# Fitting a minibinder to a DUF3887 domain-containing protein

A surface that mixes oily side chains, exposed backbone and negative charge asks several things of a binder at once. The oily groups need covering, the backbone needs well-aligned hydrogen-bond partners, and the charges need either water or a polar neighbour. The target here, a DUF3887 domain-containing protein from Rhodobacterales, presented all three to a 65-residue minibinder.

Target sequence: MEHSMRLFPAVALALALSPPVHAQSLTELSAEAPMPPEIMASLTDQLAEDEVLDFVRRWEGDITGDAIPDQLVQAAMVGKEGGNAWWLRHYIFIGGEGGFPAFFPLNLDDGIISAAVVGPDLVITLSTYLDSDARCCPSGTRVERIPLN

Starting binder sequence: QVEAFYFAPTGDEETAELRLYIQEFLEENGFDPSTFSIKKFKKILKKVLKLYKKFFKKRRKRRRR

Structure prediction before any mutation:
């Protein structure tokens, strides 16, 4: 009686001992996801006199490592008088009791493609314009790392 | 990388009192904004909220006028 086909399970178990990489992707929320009123109030307070908020994109995950979800927020602003330019502002909203009690502005100037917590950093992949790109359609990427500790 | 933090706006009287308590706590403990990090700030916020629950919520439940 030979069961040579059954030798693979023992080898596969030994390979599962590798330590996991500590990385967590943030999940982009739907445009229809409920907007916490304290986030909207904060974004409204950040508007310059001649700006209106055009749209908001949000990513959710545990940025601070305490199992309470936080939000990475990208706000697109336009001028009240119209025009073609957008201004992007970025924030980290800290999850806590009562929703999101505090936030930190980020110094980013490109649109966010994705974000993940990787070890001690928030790693953000951003879209950027190359010289040959049409205004609608940036084709470059770059990465920013934001230390969390 | 982190230049500043802000509290979200509030019309809630309890939350406004909490902000004053947090500000007093930071001043009394000599926290330097240049050494703040997002994770350190969140630890402080959690500690202060625990103290707030034990002290301020109990007083509010007595329904003073």
């Amino acid at each position: 009686m030979e069961h040579s086909m059954r030798l693979f399970p023992a080898v596969a178990l030994a390979l599962a001992l590798s330590p996991p990489v500590h990385a967590q992707s943030l999940t982009e929320l739907s445009a229809e996801a409920p907007m916490p009123p304290e986030i909207m109030a904060s974004l409204t307070d950040q508007l310059a006199e001649d700006e209106v908020l055009d749209f908001v994109r949000r990513w959710e995950g545990d940025i601070t490592g305490d199992a309470i979800p936080d939000q990475l927020v990208q706000a697109a602003m336009v001028g009240k008088e119209g025009g073609n330019a957008w201004w992007l502002r970025h924030y980290i909203f800290i999850g806590g009791e009562g929703g999101f009690p505090a936030f930190f502005p980020l110094n980013l100037d490109d649109g966010i493609i994705s974000a993940a917590v990787v070890g001690p950093d928030l790693v953000i992949t951003l879209s950027t314009y190359l010289d040959s790109d049409a205004r609608c359609c940036p084709s470059g990427t770059r990465v920013e790392r934001i230390p969390l500790n | 990388q982190v230049e500043a933090f802000y509290f979200a706006p509030t019309g809630d009287e309890e939350t406004a009192e909490l902000r004053l308590y947090i500000q007093e706590f930071l001043e009394e403990n000599g926290f330097d904004p240049s050494t703040f990090s997002i994770k350190k700030f969140k630890k402080i916020l959690k500690k202060v909220l625990k103290l707030y629950k034990k002290f301020f919520k109990k007083r509010r439940k007595r329904r003073r006028r």

All structures and binding outcomes below were predicted by computer, and none came from an assay.

In the starting model, the binder's N-terminal loop ran along the target strand containing F103, F104 and P105. The binder's second helix set I38 and F41 against target F104, while its K42 and K46 formed salt bridges with target D66, and its K53 with target E97. Each variant made a single replacement in the binder, starting from the best design so far.

## 1. L45->N

The predicted outcome of L45->N was a loss of binding relative to the starting design. Binder L45, in the second helix, had only grazed target P101, yet with asparagine there the binder could not be placed reliably on the target.

So slight a contact hardly explained the loss. Asparagine is more polar than leucine and less suited to a helix, so it may have unsettled the binder itself. Leucine stayed.

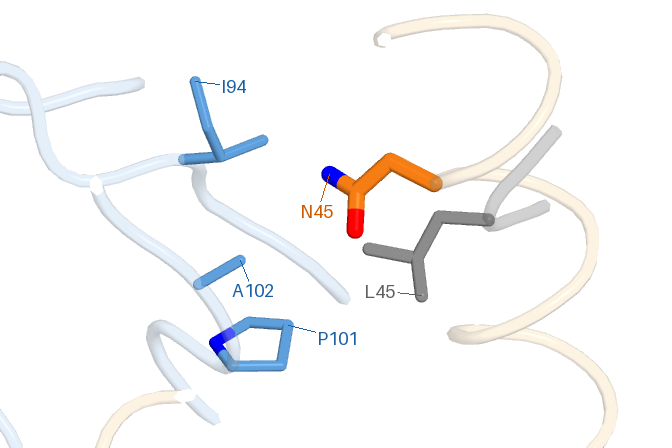
Binder L45->N near target I94, P101 and A102, with the old side chain in gray, the new one in orange and target residues in blue. In every panel, a dashed line is a polar contact in that particular model; a bond that most other predictions lack is treated as absent in the text.

## 2. K39->R

According to the prediction, K39->R made the binder better at holding the target. Binder K39, in the second helix, had rested against target T64 and L148 and shared a backbone hydrogen bond with L148. Arginine preserved these contacts and added hydrogen bonds to the backbone of target I63 and T64.

Arginine ends in a flat group rich in hydrogen-bond donors, which probably suited the backbone carbonyls of this target loop. Although binder K42 lost a salt bridge to target D70, the variant became the best design so far.

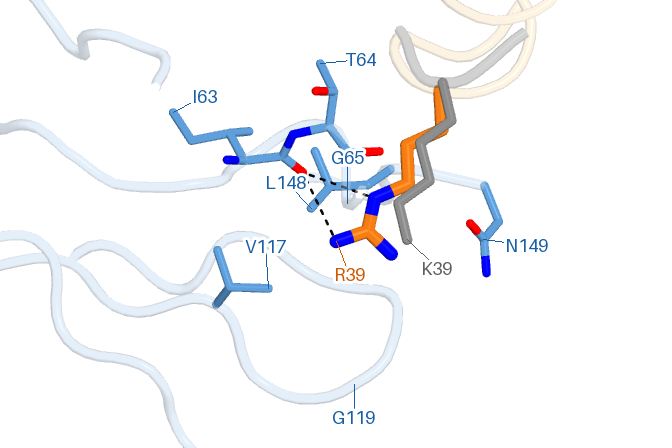
Binder K39->R with nearby target residues, including I63, T64 and L148.

## 3. A8->N

In the model, the A8->N variant seemed to bind less strongly than the best design so far. Binder A8, in the N-terminal loop, had nestled against target E38 and P101, with a backbone hydrogen bond to P101. Asparagine made no lasting contact with the target.

A larger side chain may have kept the loop from coming close enough for the backbones to pair. Alanine was retained.

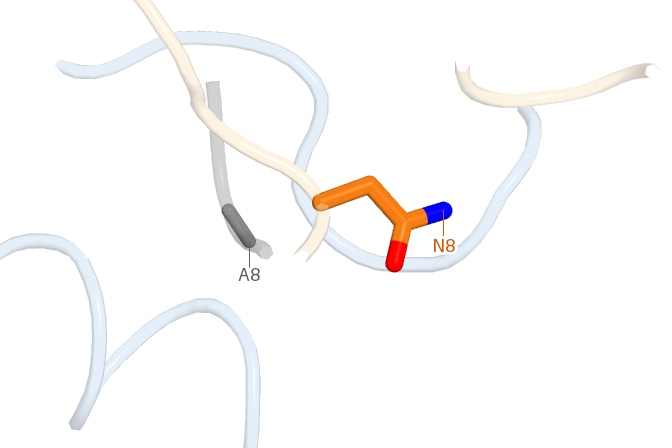
Binder A8->N, with the old binder laid onto the new pose and no target residue close enough to be drawn.

## 4. R39->T

Computationally, the binder carrying R39->T bound less well than the best design so far. Arginine had reached the backbone of target I63 and T64, whereas the threonine variant had no dependable position on the target.

Threonine can form hydrogen bonds, but it was probably too short to span the same gap. It also lacks a positive charge and is a poorer helix former. Arginine stayed.

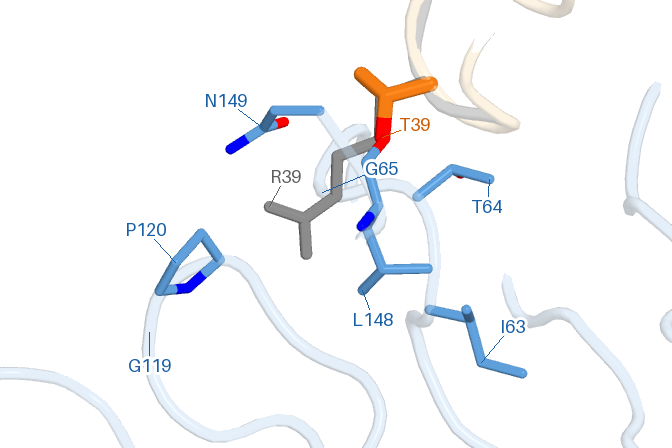
Binder R39->T beside target I63, T64, G65 and L148.

## 5. V2->L

The modelled outcome of V2->L was no real change in binding. Near the tip of the binder's N-terminal loop, valine had leaned on target F104, and leucine did the same.

Either hydrophobic side chain apparently covered that part of the aromatic ring adequately, and the extra carbon brought no new partner. The replacement was not carried forward.

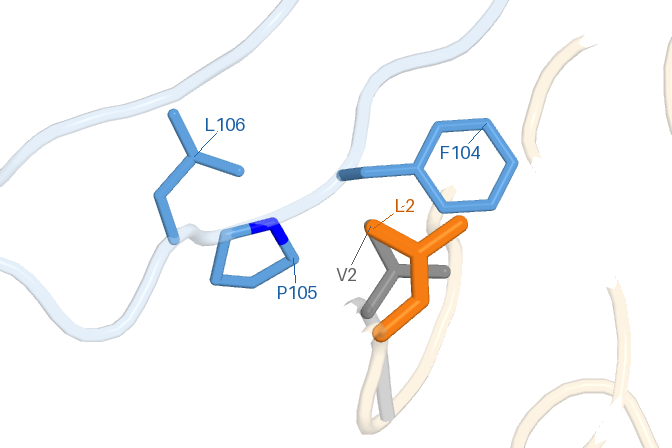
Binder V2->L alongside target F104, P105 and L106.

## 6. R39->H

The prediction was that R39->H made the binder far worse at holding the target. Where arginine had linked target I63 and T64 with L148, histidine left the arrangement of the complex uncertain.

Histidine is shorter and mostly uncharged at neutral pH, so, like threonine, it probably lacked the reach and charge that suited this spot. The contacts did not explain why this loss was so large. The design kept R39.

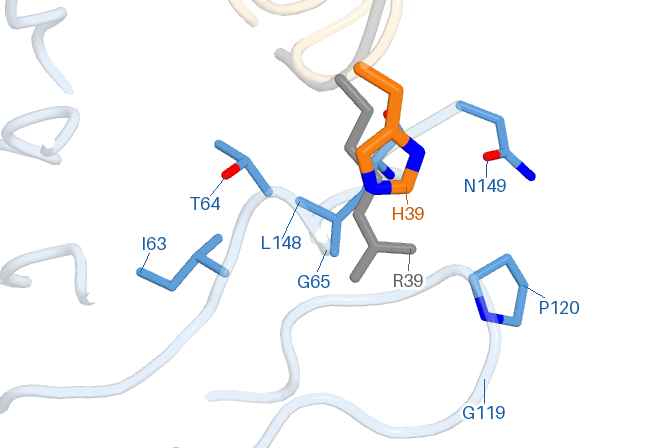
Binder R39->H among target residues including I63, T64, L148 and N149.

## 7. R19->E

The R19->E variant appeared, in the computation, to bind about as strongly as the best design so far. Binder R19, in the first helix, had merely brushed target P101, and glutamate found no consistent partner on the target.

That a full charge reversal mattered so little suggested that this position lay outside the working interface. Arginine was left in place.

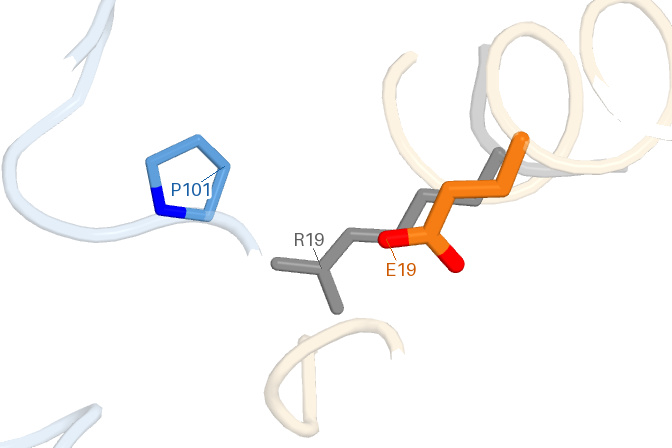
Binder R19->E with target P101.

## 8. K53->R

Computationally, the binder carrying K53->R bound comparably to the best design so far. Binder K53, farther along the second helix, had formed a salt bridge with target E97, and arginine reproduced it.

The same exchange had added hydrogen bonds at position 39. Here it added nothing, and either positive side chain seemed sufficient for the glutamate. Lysine stayed.

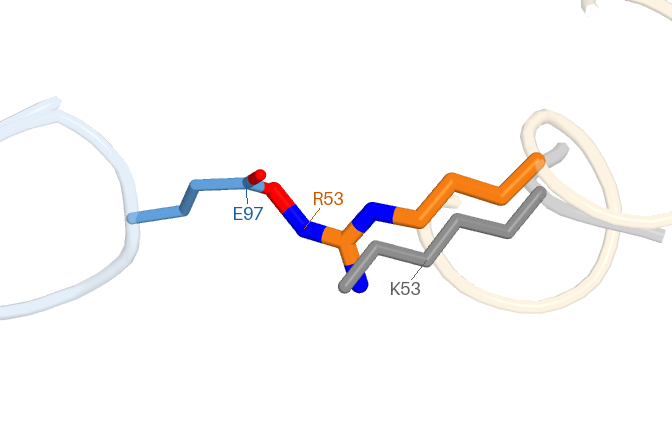
Binder K53->R with target E97.

## 9. A4->G

The computed outcome of A4->G was essentially unchanged binding. Binder A4, in the N-terminal loop, had only skimmed target F103, F104 and P105, and glycine was just as loosely engaged.

The methyl group apparently contributed little, and the added flexibility of glycine had no evident cost. The design kept alanine.

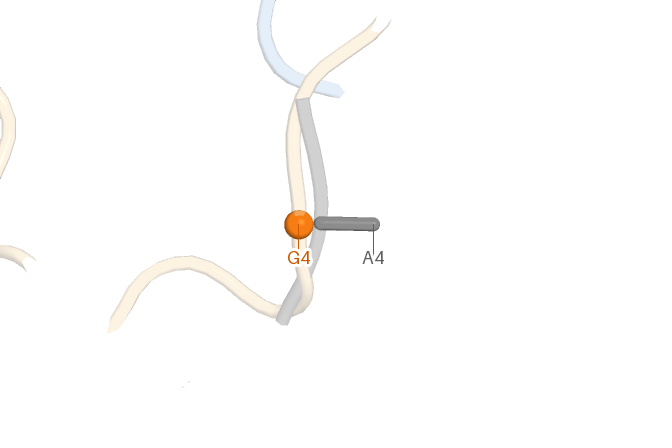
Binder A4->G, with no target residue close enough to be drawn.

## 10. F5->M

According to the prediction, F5->M left the binder no better or worse at holding the target. Binder F5, in the N-terminal loop, had lain against target F104, while methionine touched both F104 and A102. Elsewhere, binder Q1 and E3 gained backbone hydrogen bonds to target N107 and P105, respectively, and binder V2 met target L106.

More contacts did not add up to a better design, perhaps because they only offset the loss of aromatic packing. Phenylalanine was retained.

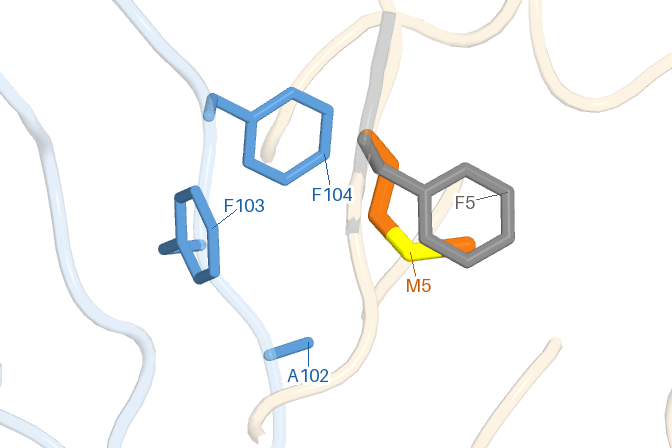
Binder F5->M beside target A102, F103 and F104.

## 11. A8->M

As modelled, the A8->M variant seemed to bind more weakly than the best design so far. Alanine had sat against target E38 and P101 and paired with the backbone of P101. With methionine, no trustworthy placement of the binder emerged.

Polar asparagine and hydrophobic methionine had now both fared worse, which pointed to size as the likely difficulty. A8 stayed.

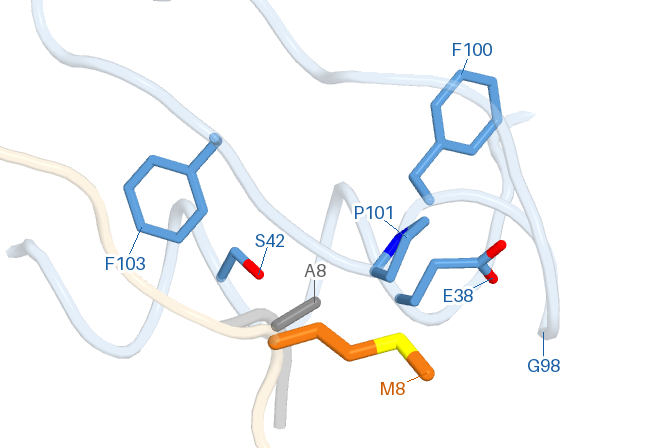
Binder A8->M with target residues including E38, S42, P101 and F103.

## 12. R39->Y

In the computation, the binder carrying R39->Y bound less favorably than the best design so far. Arginine's hydrogen bonds to target I63 and T64 gave way to a complex too uncertain for its contacts to be read.

Tyrosine offers length and a hydroxyl, but its ring is rigid and neutral. Together with threonine and histidine, it suggested a preference for a long, flexible, positive side chain. R39 was kept.

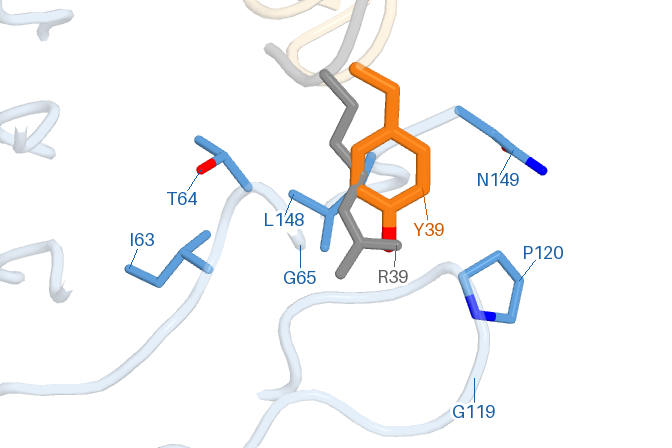
Binder R39->Y near target I63, T64, P120 and L148.

## 13. I38->W

The predicted outcome of I38->W was a large loss of binding. Binder I38, at the start of the second helix, had fitted against target F104 and L148. The tryptophan variant found no well-defined seat on the target.

Both side chains are hydrophobic, so shape was the likelier problem. The broad indole ring probably could not fit where the compact isoleucine had. Isoleucine stayed.

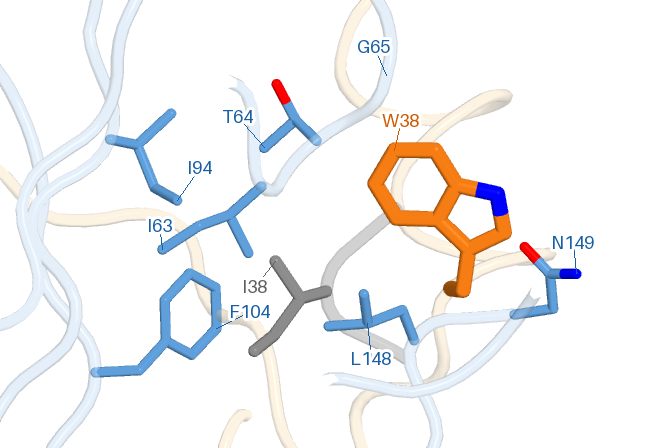
Binder I38->W, with the variant laid onto the earlier design's pose, near target T64, I94, F104 and L148.

## 14. R19->L

By the prediction, R19->L made the binder neither better nor worse at holding the target. Arginine's faint contact with target P101 was gone, and leucine made no stable one of its own, although binder F7 gained a contact with target A102.

Positive, negative and hydrophobic side chains had all performed alike here, as expected for a peripheral position. The replacement was set aside.

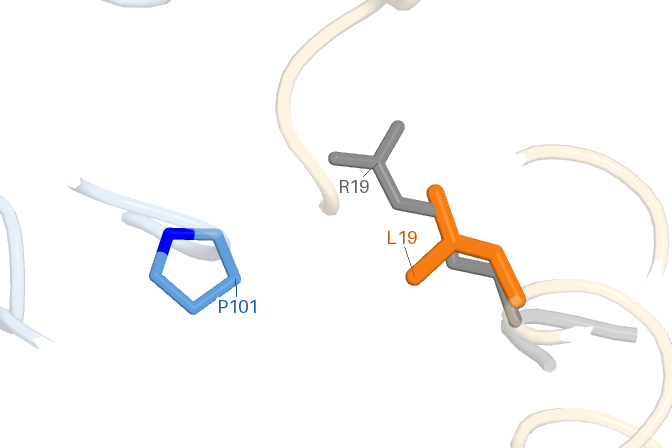
Binder R19->L with target P101.

## 15. L49->E

In the model, the L49->E variant seemed to bind far more strongly than the best design so far, and it took over that role. Binder L49, in the second helix, had made only glancing contact with target E97, as did the new glutamate. The differences lay in the N-terminal loop. Binder Q1 gained a backbone hydrogen bond to target N107, binder E3 gained backbone pairing and packing with target P105, and binder A8 lost its packing against target P101.

These contacts did not fully explain the gain. The same backbone bonds had appeared with F5->M without benefit, and neighbouring glutamates would ordinarily repel. One possibility is that glutamate steadied the binder's lysine-rich helix by pairing with nearby positive charges.

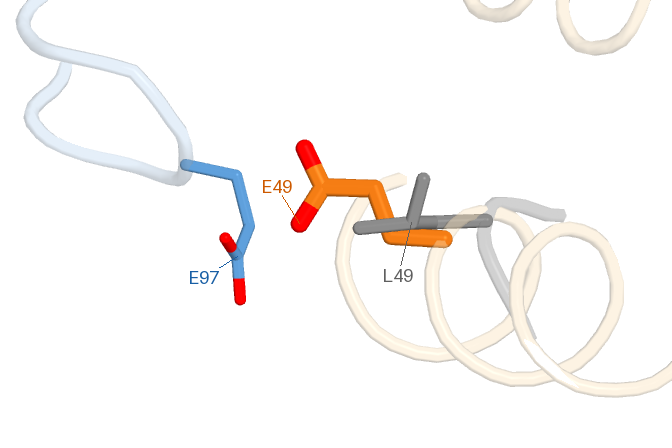
Binder L49->E with target E97.

## 16. Y6->Q

Computationally, the binder carrying Y6->Q bound more favorably than the best design so far. Binder Y6, in the N-terminal loop, had paired its backbone with target F103 and rested against F103 and P105. Glutamine kept the interactions with F103, gave up P105 and added a hydrogen bond to target Q46.

Its flexible amide can both donate and accept hydrogen bonds, and probably matched the amide of Q46 better than the tyrosine side chain had. The replacement was carried forward.

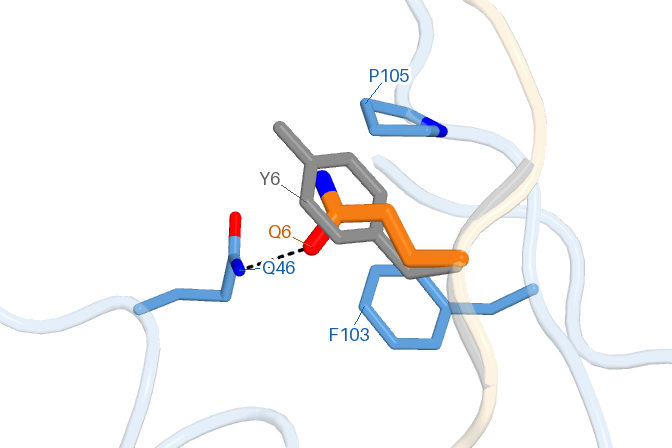
Binder Y6->Q with target Q46, F103 and P105.

## What this target wants from a binder

The best design overall combined K39->R, L49->E and Y6->Q. It was predicted to bind far better than the starting design, and its interface was modelled with confidence.

Final binder sequence: QVEAFQFAPTGDEETAELRLYIQEFLEENGFDPSTFSIRKFKKILKKVEKLYKKFFKKRRKRRRR

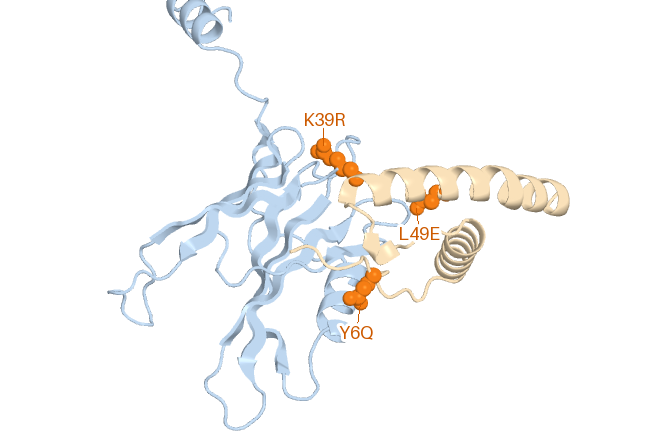
The whole final complex, with the target in pale blue, the binder in pale orange and the side chains from Y6->Q, K39->R and L49->E as orange spheres.

The predictions favored an N-terminal loop that paired backbone to backbone with the target, joining binder Q1, E3, Q6 and A8 to target N107, P105, F103 and P101, respectively. Position 6 did better with an amide that reached target Q46, and position 8 did best with small alanine. Binder V2, F5, I38 and F41 formed a hydrophobic cluster around target F104, with leucine tolerated at position 2 and methionine at position 5.

On the second helix, the predictions favored arginine at position 39, bonded to the backbone of target I63 and T64. Binder K42 and K46, which were never varied, paired with target D66, and either lysine or arginine at position 53 served target E97. Glutamate was strongly preferred to leucine at position 49, for uncertain reasons and despite lying close to the like charge of E97. Positions 4 and 19 were indifferent to the replacements tried.

The choices to avoid, on these predictions, were larger side chains at binder position 8, a bulky ring at 38, short or aromatic residues at 39, and asparagine in place of the helical leucine at 45.